# Mutating a minibinder against a YwpF-like protein

The target was a YwpF-like protein from Bacillaceae, or possibly one domain of it: MKTFKLVALSLVNGEEVEQLDLQDGLIINREYGKENWLIEALLPKSEPEKYEGFRDNEEMLHVQATISKSTNDPASFEVVVRQVAVMEDKMSILFEGELFRKNSNYHEKLLERLVREGYTGDDLVDAFKNKVKEKPVLEKSK

The starting design was a 64-residue minibinder: NLTEDQKKIIKEAYRIAYSLAKGYDNPPLDEMEELLKEMKGLGLENTDAYKYLKVRYDIFKLAQ

In silico complex, binder last:
Amino acid sequence: MKTFKLVALSLVNGEEVEQLDLQDGLIINREYGKENWLIEALLPKSEPEKYEGFRDNEEMLHVQATISKSTNDPASFEVVVRQVAVMEDKMSILFEGELFRKNSNYHEKLLERLVREGYTGDDLVDAFKNKVKEKPVLEKSK
Amino acid sequence: NLTEDQKKIIKEAYRIAYSLAKGYDNPPLDEMEELLKEMKGLGLENTDAYKYLKVRYDIFKLAQ
């Protein structure tokens, strides 16, 4: 297992990005298993029932974490809430999941599909731009 | 009212819990477990110090 400093954490929902008020944080790579990342966020006690609902429903969340240095680009993860611990004025939220990387083949496969569907010229360009903006479900790959 | 021993243990619990965010490869699980047992024996289970140390202990146990 390898631990890292969690510098910042945001919840991503479509185009909406909620930066969490991270008071302390921890990120762990277990290196083994299906869900090999653990992310803990110490937050002010605000809306703990929101995160308890995510946990109870096993809701998949997209989060962006800035790791080790504030100048690093955020990394994306697909996670579920594993634990919520409520304290007097703070709460600890444990996320569990996988590092998500943009599939470099996604754009190539999308382009092939649009060509097969008959898009050409400016229509192809417009369709491609619109589909990329929608951020469709990415194909499982490495 | 907290005894001097209880205050010292609470301070140590926070020190360990917050130090883990620095990215250590080998968390002191045996020391954390011993401290959690000692805190419980001193009636400190309901303190935030105990809860936060316990949360981080459980996370590292899960991660193994």
């Amino acid at each position: 297992m390898k631990t890292f400093k969690l510098v910042a954490l945001s919840l991503v929902n479509g185009e909406e990005v909620e930066q969490l008020d991270l008071q302390d944080g921890l990120i762990i790579n277990r290196e083994y298993g299906k869900e090999n990342w653990l992310i803990e966020a110490l937050l002010p006690k605000s809306e703990p029932e929101k995160y308890e609902g995510f946990r109870d429903n096993e809701e998949m969340l997209h989060v962006q974490a800035t790791i080790s240095k504030s100048t690093n680009d955020p990394a994306s993860f697909e996670v579920v809430v594993r634990q919520v611990a409520v304290m007097e004025d703070k709460m600890s939220i444990l996320f569990e999941g996988e590092l998500f990387r943009k599939n470099s083949n996604y754009h190539e496969k999308l382009l092939e599909r649009l060509v097969r569907e008959g898009y050409t010229g400016d229509d192809l360009v417009d369709a491609f731009k619109n589909k990329v903006k929608e951020k469709p479900v990415l194909e499982k790959s490495k | 009212n907290l005894t001097e021993d209880q205050k010292k243990i609470i301070k140590e619990a926070y020190r360990i819990a917050y130090s883990l965010a620095k990215g250590y490869d080998n968390p002191p699980l045996d020391e954390m477990e011993e401290l959690l047992k000692e805190m419980k024996g001193l009636g400190l289970e309901n303190t935030d110090a105990y809860k936060y140390l316990k949360v981080r202990y459980d996370i590292f146990k899960l991660a193994q």

The site lay mostly on the target's β-strands, where hydrophobic Leu26, Ile28, Leu38, Leu42 and Leu94 mixed with acidic Asp24 and Glu40. The binder's third helix covered this surface and reached target loop residues Arg30, Met87 and Glu88. Its first helix and the following loop lay by the target's N-terminal segment.

Every structure and binding effect described here is a computed prediction, not a measurement. Each mutant was built from the current lead, the best design up to that point, and compared with it.

## 1. P27L/I59F

In the starting binder, loop residue Pro27 rested against target Met1, and Ile59 in the third helix packed on target Glu40 and Leu94. Changing both was computed to be strongly unfavorable. The mutant had no reliable docked pose, so its contacts could not be read. Losing proline may have loosened the loop, or phenylalanine may have crowded the sheet.

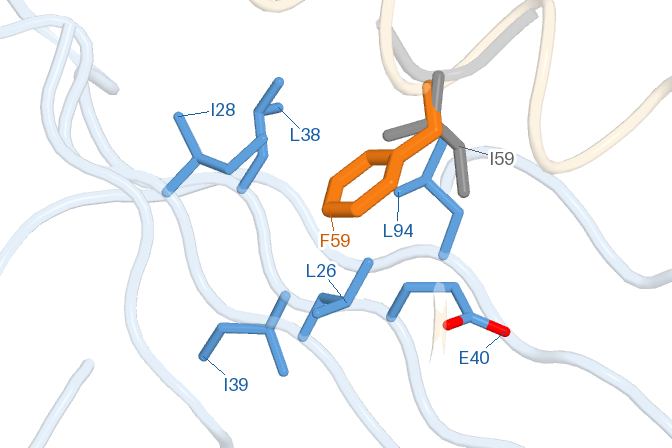
I59F near target Leu38, Glu40 and Leu94, with the old side chain gray, the new one orange and the target's residues blue. In every panel, a dashed line is a polar contact in that particular model; the discussion ignores those that don't recur across predictions.

## 2. K51Y/A63Q

Both mutations fell in the third helix, where Lys51 lay against target Met87 and Ala63 against target Ile28 and Arg30. The mutant was a much poorer predicted binder and could not be placed on the target with confidence. Glutamine might not have fitted where a methyl group sat, but the tyrosine could equally have been responsible.

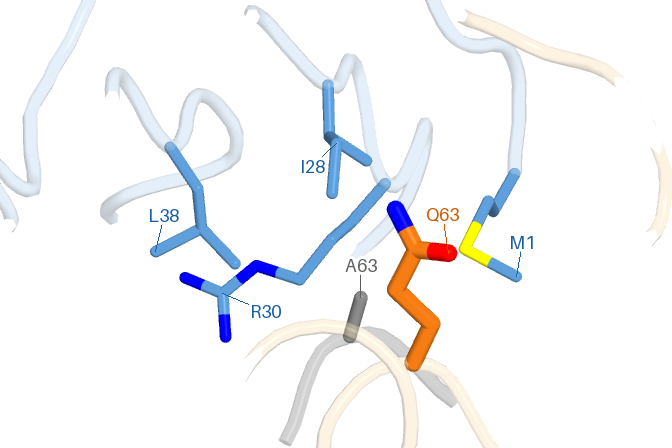
A63Q laid onto the earlier design's pose, near target Met1, Ile28, Arg30 and Leu38.

## 3. Y18E

Tyr18, in the binder's first helix, packed against target Asp24. With glutamate there, predicted affinity was about the same, and the starting design remained the current lead. Glu18 only grazed Asp24, and binder Phe60 lost its contact with target Thr3. Since even an acid was tolerated beside the aspartate, the tyrosine probably contributed little.

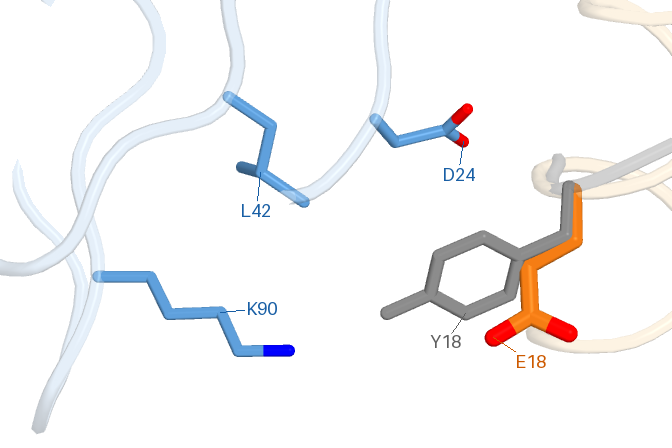
Y18E near target Asp24, Leu42 and Lys90.

## 4. A21L/A63M

Two binder alanines were enlarged. Ala21 in the first helix lightly touched target Phe4, Lys5, Gly25 and Leu26, while Ala63 met target Ile28 and Arg30. The pair was expected to reduce affinity greatly. No dependable pose emerged. One or both alanines may have sat too close to the target for a longer side chain.

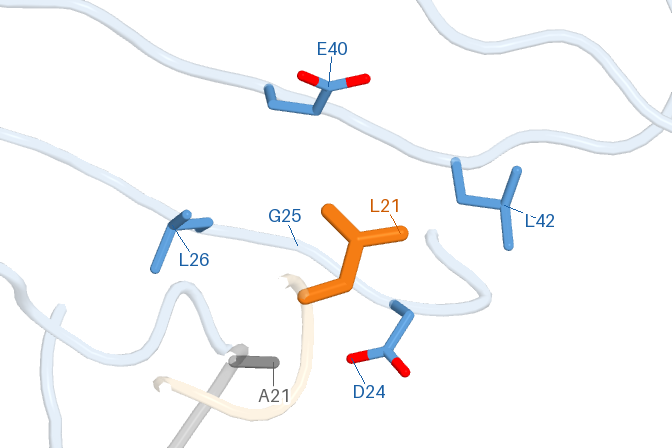
A21L near target Asp24, Gly25, Leu26 and Glu40.

## 5. V55G/L62A

This mutant trimmed the third helix at Val55, which brushed target Glu40, Ala85 and Ser92, and at Leu62, which packed on target Leu38 and Arg82. It proved a far poorer predicted binder, with no trustworthy placement. Both mutations removed hydrophobic surface, and glycine tends to destabilize helices, so either effect could have mattered.

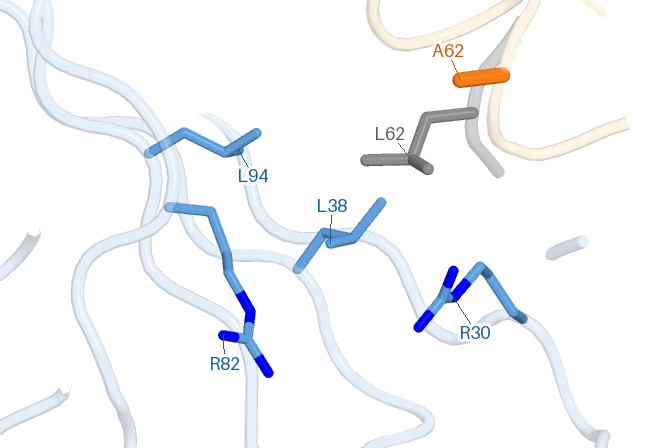
L62A near target Arg30, Leu38, Arg82 and Leu94.

## 6. Y24F

The binder's loop residue Tyr24 hydrogen-bonded to target Thr3 through its backbone. Removing the ring's hydroxyl was computed to be roughly neutral, and the mutation was not kept. Phe24 made the same bond, as expected for an interaction that did not involve the hydroxyl.

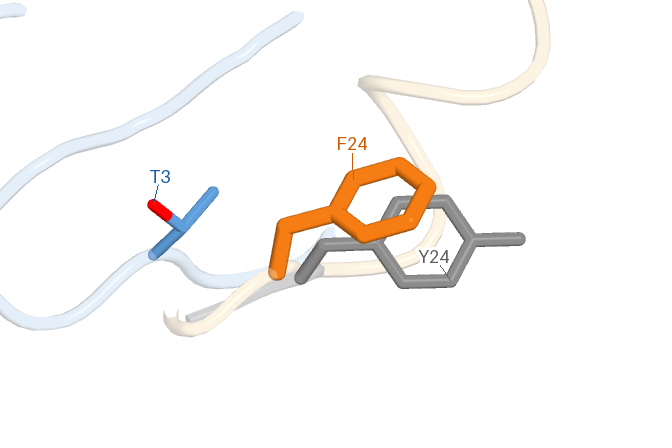
Y24F beside target Thr3.

## 7. F60V

Phe60, in the third helix, packed on target Met1, Thr3, Leu26 and Ile28. The change to valine was expected to enhance affinity, and this mutant became the current lead.

Val60 retained only the packing on Met1, but other parts of the binder gained contacts. Leu20 packed on target Leu26 and formed a backbone hydrogen bond to target Thr3, while Tyr24 added a backbone-to-backbone bond with Thr3. The bulky ring had probably kept the first helix and loop from settling against the target, despite its own extensive contacts.

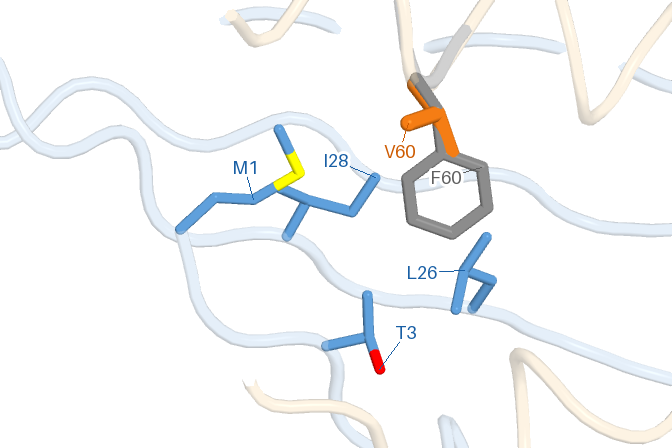
F60V near target Met1, Thr3, Leu26 and Ile28.

## 8. I59T

Binder Ile59, which packed on target Glu40 and Leu94, was replaced by threonine. The computed effect was strongly unfavorable. Thr59 only skimmed target Ile28, Leu38, Glu40 and Leu94, and binder Leu62 lost its packing on target Arg82. Threonine is β-branched like isoleucine but smaller and polar, so it likely covered this largely hydrophobic patch poorly.

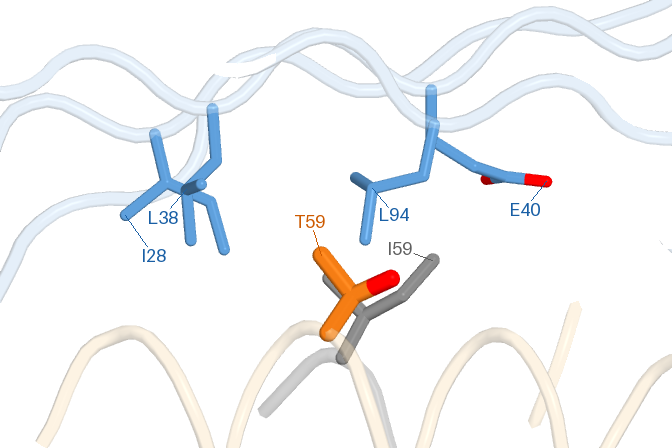
I59T near target Ile28, Leu38, Glu40 and Leu94.

## 9. A21I

In the current lead, binder Ala21 made a backbone-to-backbone hydrogen bond with target Lys5. Isoleucine at this position gave a poorer predicted binder. Ile21 packed on Lys5 instead, and the backbone-to-backbone bond between binder Tyr24 and target Thr3 disappeared too. The added bulk seemed to push the main chains apart, which would also fit the earlier mutant carrying A21L.

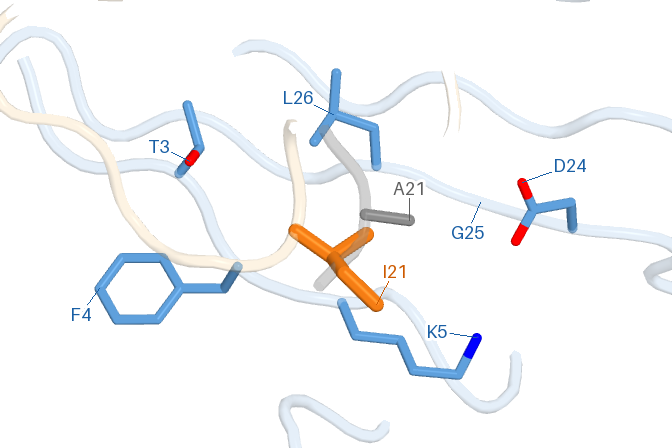
A21I near target Thr3, Phe4, Lys5 and Leu26.

## 10. R56Q

Arg56, in the third helix, formed salt bridges with target Asp24 and Glu40 and packed on target Leu26. Substituting glutamine was expected to reduce affinity sharply. Gln56 made only glancing contact with Leu26 and Glu40. Binder Tyr18 also lost its packing on Asp24, and binder Leu20 its hydrogen bond to target Thr3. A shorter, neutral side chain could not bridge the acids, and losing that anchor probably shifted the first helix.

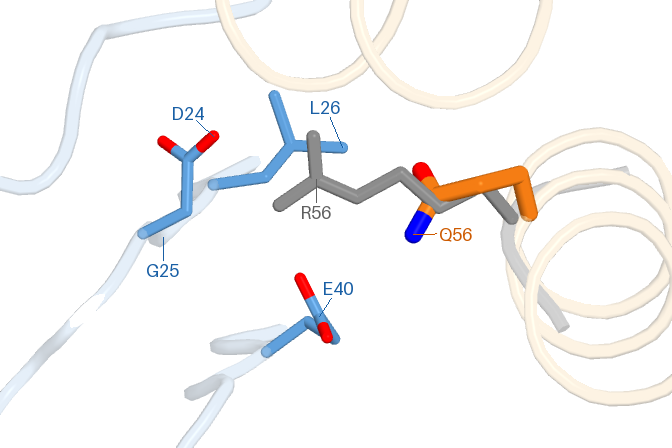
R56Q near target Asp24, Leu26 and Glu40.

## 11. Y18L/R56P

These mutations replaced binder Tyr18, which lay on target Asp24, and binder Arg56, which paired with target Asp24 and Glu40. Together they were computed to be highly unfavorable, and the docking was left uncertain. R56P was the likelier cause, given that position 18 had tolerated glutamate. Proline would both remove the charge and disrupt the helix.

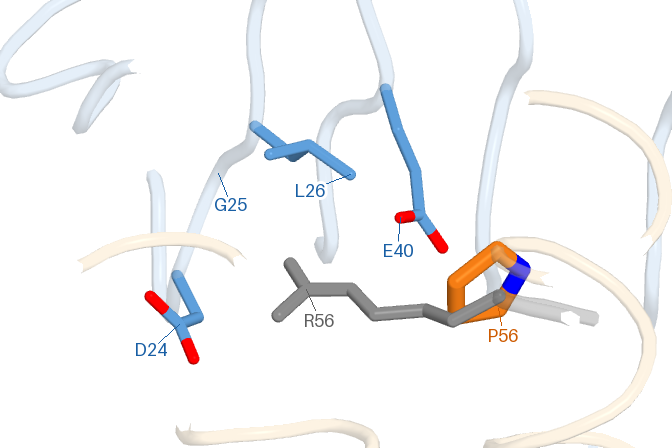
R56P near target Asp24, Leu26 and Glu40.

## 12. G23A/L62R

Gly23, at the end of the binder's first helix, just reached target Thr3, while Leu62 packed on target Leu38 and Arg82. The double mutant was a better predicted binder and became the current lead, with F60V retained.

Ala23 still touched Thr3 only lightly, and Arg62 grazed target Arg30, Arg82, Gln83 and Leu94. The clearest gain was at binder Tyr24, which now packed on target Lys2 and Phe4. Alanine may have steadied the helix end and positioned that ring, but neither mutation was tested alone.

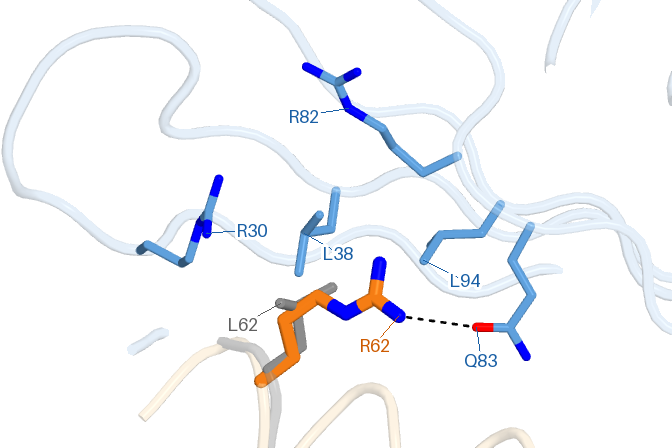
L62R near target Arg30, Leu38, Arg82, Gln83 and Leu94.

## 13. A23T/P27M

Binder Ala23 sat at the edge of target Thr3, and binder Pro27 lay on target Met1. Mutating both was expected to reduce affinity substantially. Thr23 and Met27 kept those contacts, but the backbone hydrogen bonds from binder Leu20 and Tyr24 to Thr3 were lost. A β-branched helix end or a more flexible loop could have displaced this stretch of main chain.

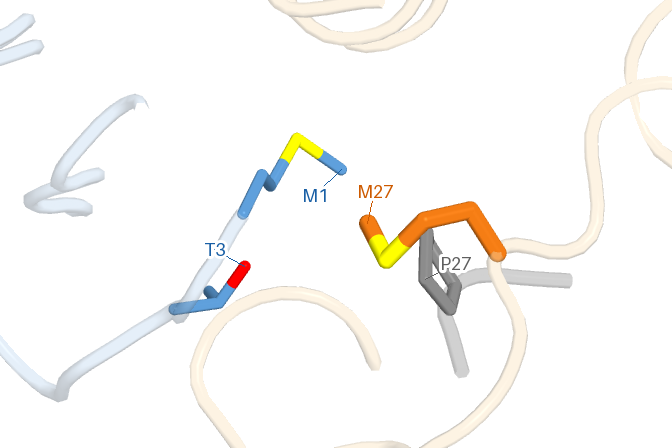
P27M near target Met1 and Thr3.

## 14. I59T

I59T was tried again, now alongside G23A and L62R, with binder Ile59 still packed on target Glu40 and Leu94. It was computed to be unfavorable, though by a smaller margin than before. Thr59 again made only faint contacts with the patch. Binder Val55 gained packing on Glu40, which may have partly offset the lost hydrophobic bulk.

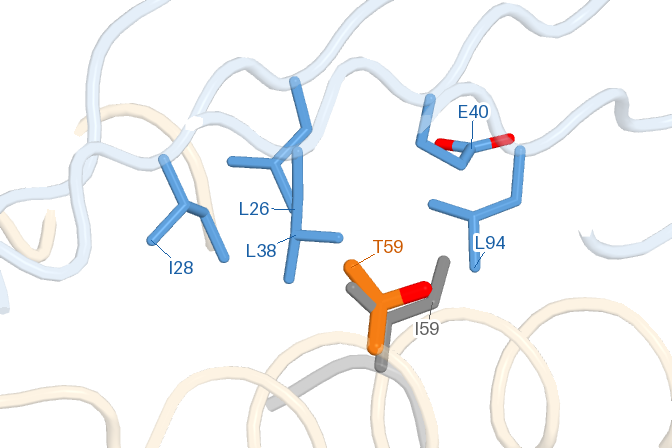
I59T near target Leu26, Ile28, Leu38, Glu40 and Leu94.

## 15. D48Y

Asp48, in the third helix, packed on target Met87 and Glu88. It hydrogen-bonded to the Glu88 backbone while lying near that residue's negative charge. Tyrosine here made a poorer predicted binder.

Tyr48 removed the like-charge pairing and packed on target Met87, Glu88 and Lys90, but gave up the hydrogen bond. Binder Tyr24 lost its packing on target Lys2 and Phe4, although binder Ala21 and Ala23 gained backbone bonds to target Lys5 and Thr3, respectively. These mixed changes did not clearly explain the result.

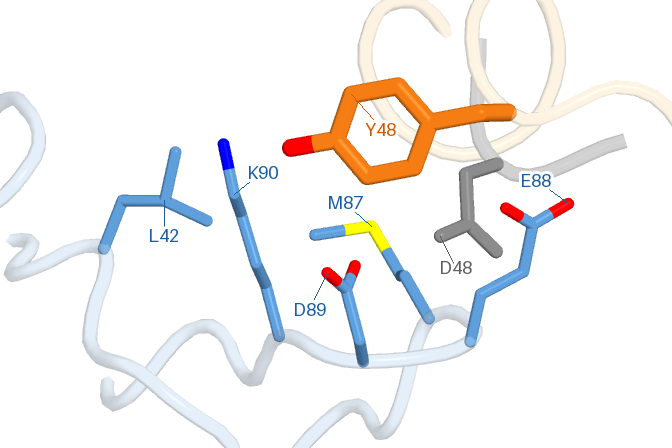
D48Y near target Met87, Glu88, Asp89 and Lys90.

## 16. P27W

Binder Pro27, resting on target Met1, was this time mutated alone. Tryptophan was expected to reduce affinity severely. Trp27 packed on target Met1 and Thr3 and hydrogen-bonded to Thr3, but binder Leu20 lost both its own bond to Thr3 and its packing on target Leu26. Every mutant lacking Pro27 had fared much worse, suggesting that a compact, rigid residue helped seat this region.

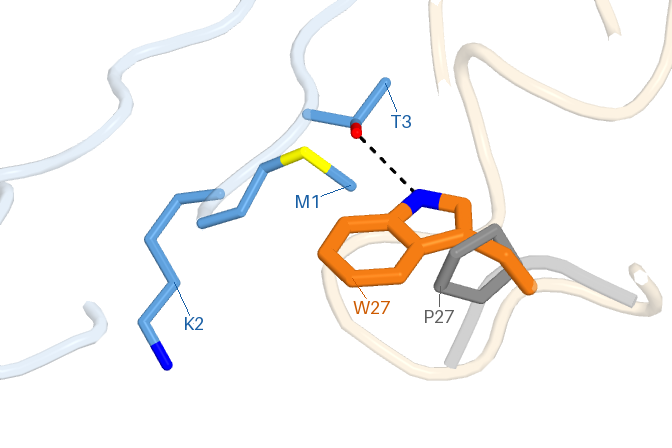
P27W near target Met1, Lys2 and Thr3, with the old binder laid onto the new pose.

## 17. Y24Q/D25L

In the binder's loop, Tyr24 packed on target Lys2 and Phe4 and made backbone hydrogen bonds to target Thr3, while Asp25 brushed target Met1. The result was a much poorer predicted binder. Gln24 preserved the hydrogen bonds but lost the packing, and Leu25 lay against Lys2. The missing aromatic ring, which Y24F had retained, was a plausible cause. So was the removal of an acid near the lysine.

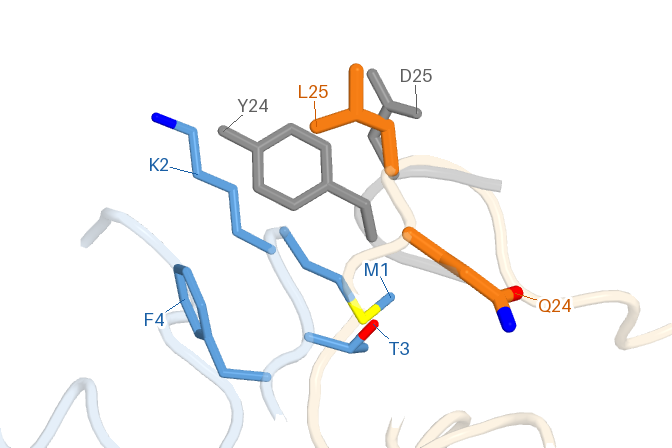
Y24Q/D25L near target Met1, Lys2, Thr3 and Phe4.

## 18. L20V

Leu20, in the first helix, packed on target Leu26 and hydrogen-bonded through its backbone to target Thr3. Shortening it to valine was computed to be favorable, and the mutant became the current lead. Val20 kept both interactions, and binder Asp25 gained a salt bridge with target Lys2. The smaller side chain may have let the adjoining loop settle into a better position.

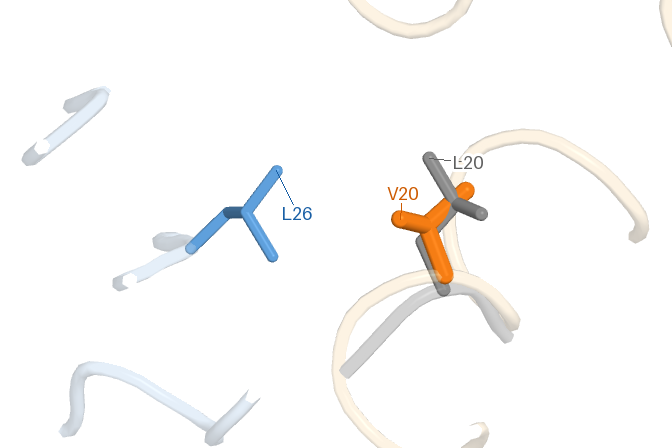
L20V beside target Leu26.

## The final design

The best design overall carried L20V/G23A/F60V/L62R: NLTEDQKKIIKEAYRIAYSVAKAYDNPPLDEMEELLKEMKGLGLENTDAYKYLKVRYDIVKRAQ

It was a far better predicted binder than the starting design, and its interface was modelled with confidence. In this model, binder Arg62 packed on target Leu38 and formed a salt bridge with target Glu96, although it also lay near the like charge of target Arg82.

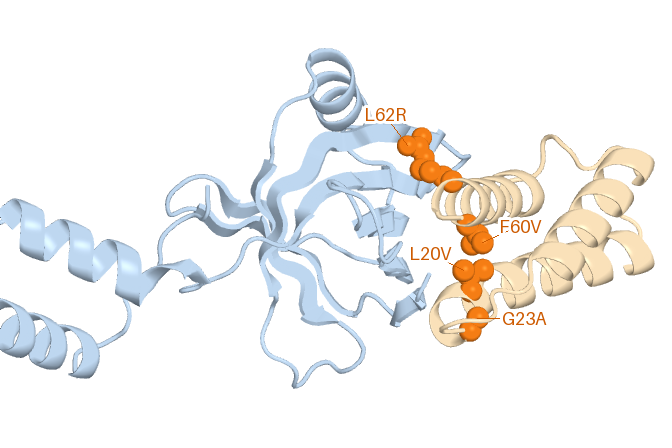
The final complex, with the target pale blue, the binder pale orange and side chains that differ from the start as orange spheres.

## What the predictions favor at this site

Along the third helix, the predictions favored arginine at binder position 56 to bridge target Asp24 and Glu40, and hydrophobic isoleucine at 59 over target Leu94. Aspartate at 48 was preferred to tyrosine despite the acidic target loop nearby. Binder Lys51 and Tyr52 covered target Met87, with Tyr52 also hydrogen-bonding to target Asp24, but neither was tested alone.

Near the target's N-terminal strand, the models favored modest side chains that let the binder's backbone reach target Thr3: valine at 20 and 60, alanine at 21 and proline at 27. Support for an aromatic ring at 24, aspartate at 25, alanine at 23 and 63, and arginine at 62 was less direct, resting mainly on double mutants. Position 18 appeared permissive.

The predictions argued against removing the charge at binder position 56, putting a small polar residue at 59, or adding bulk at 21, 27 and 60. On this surface, a larger side chain could make more contacts of its own while costing the binder its backbone hydrogen bonds to the target.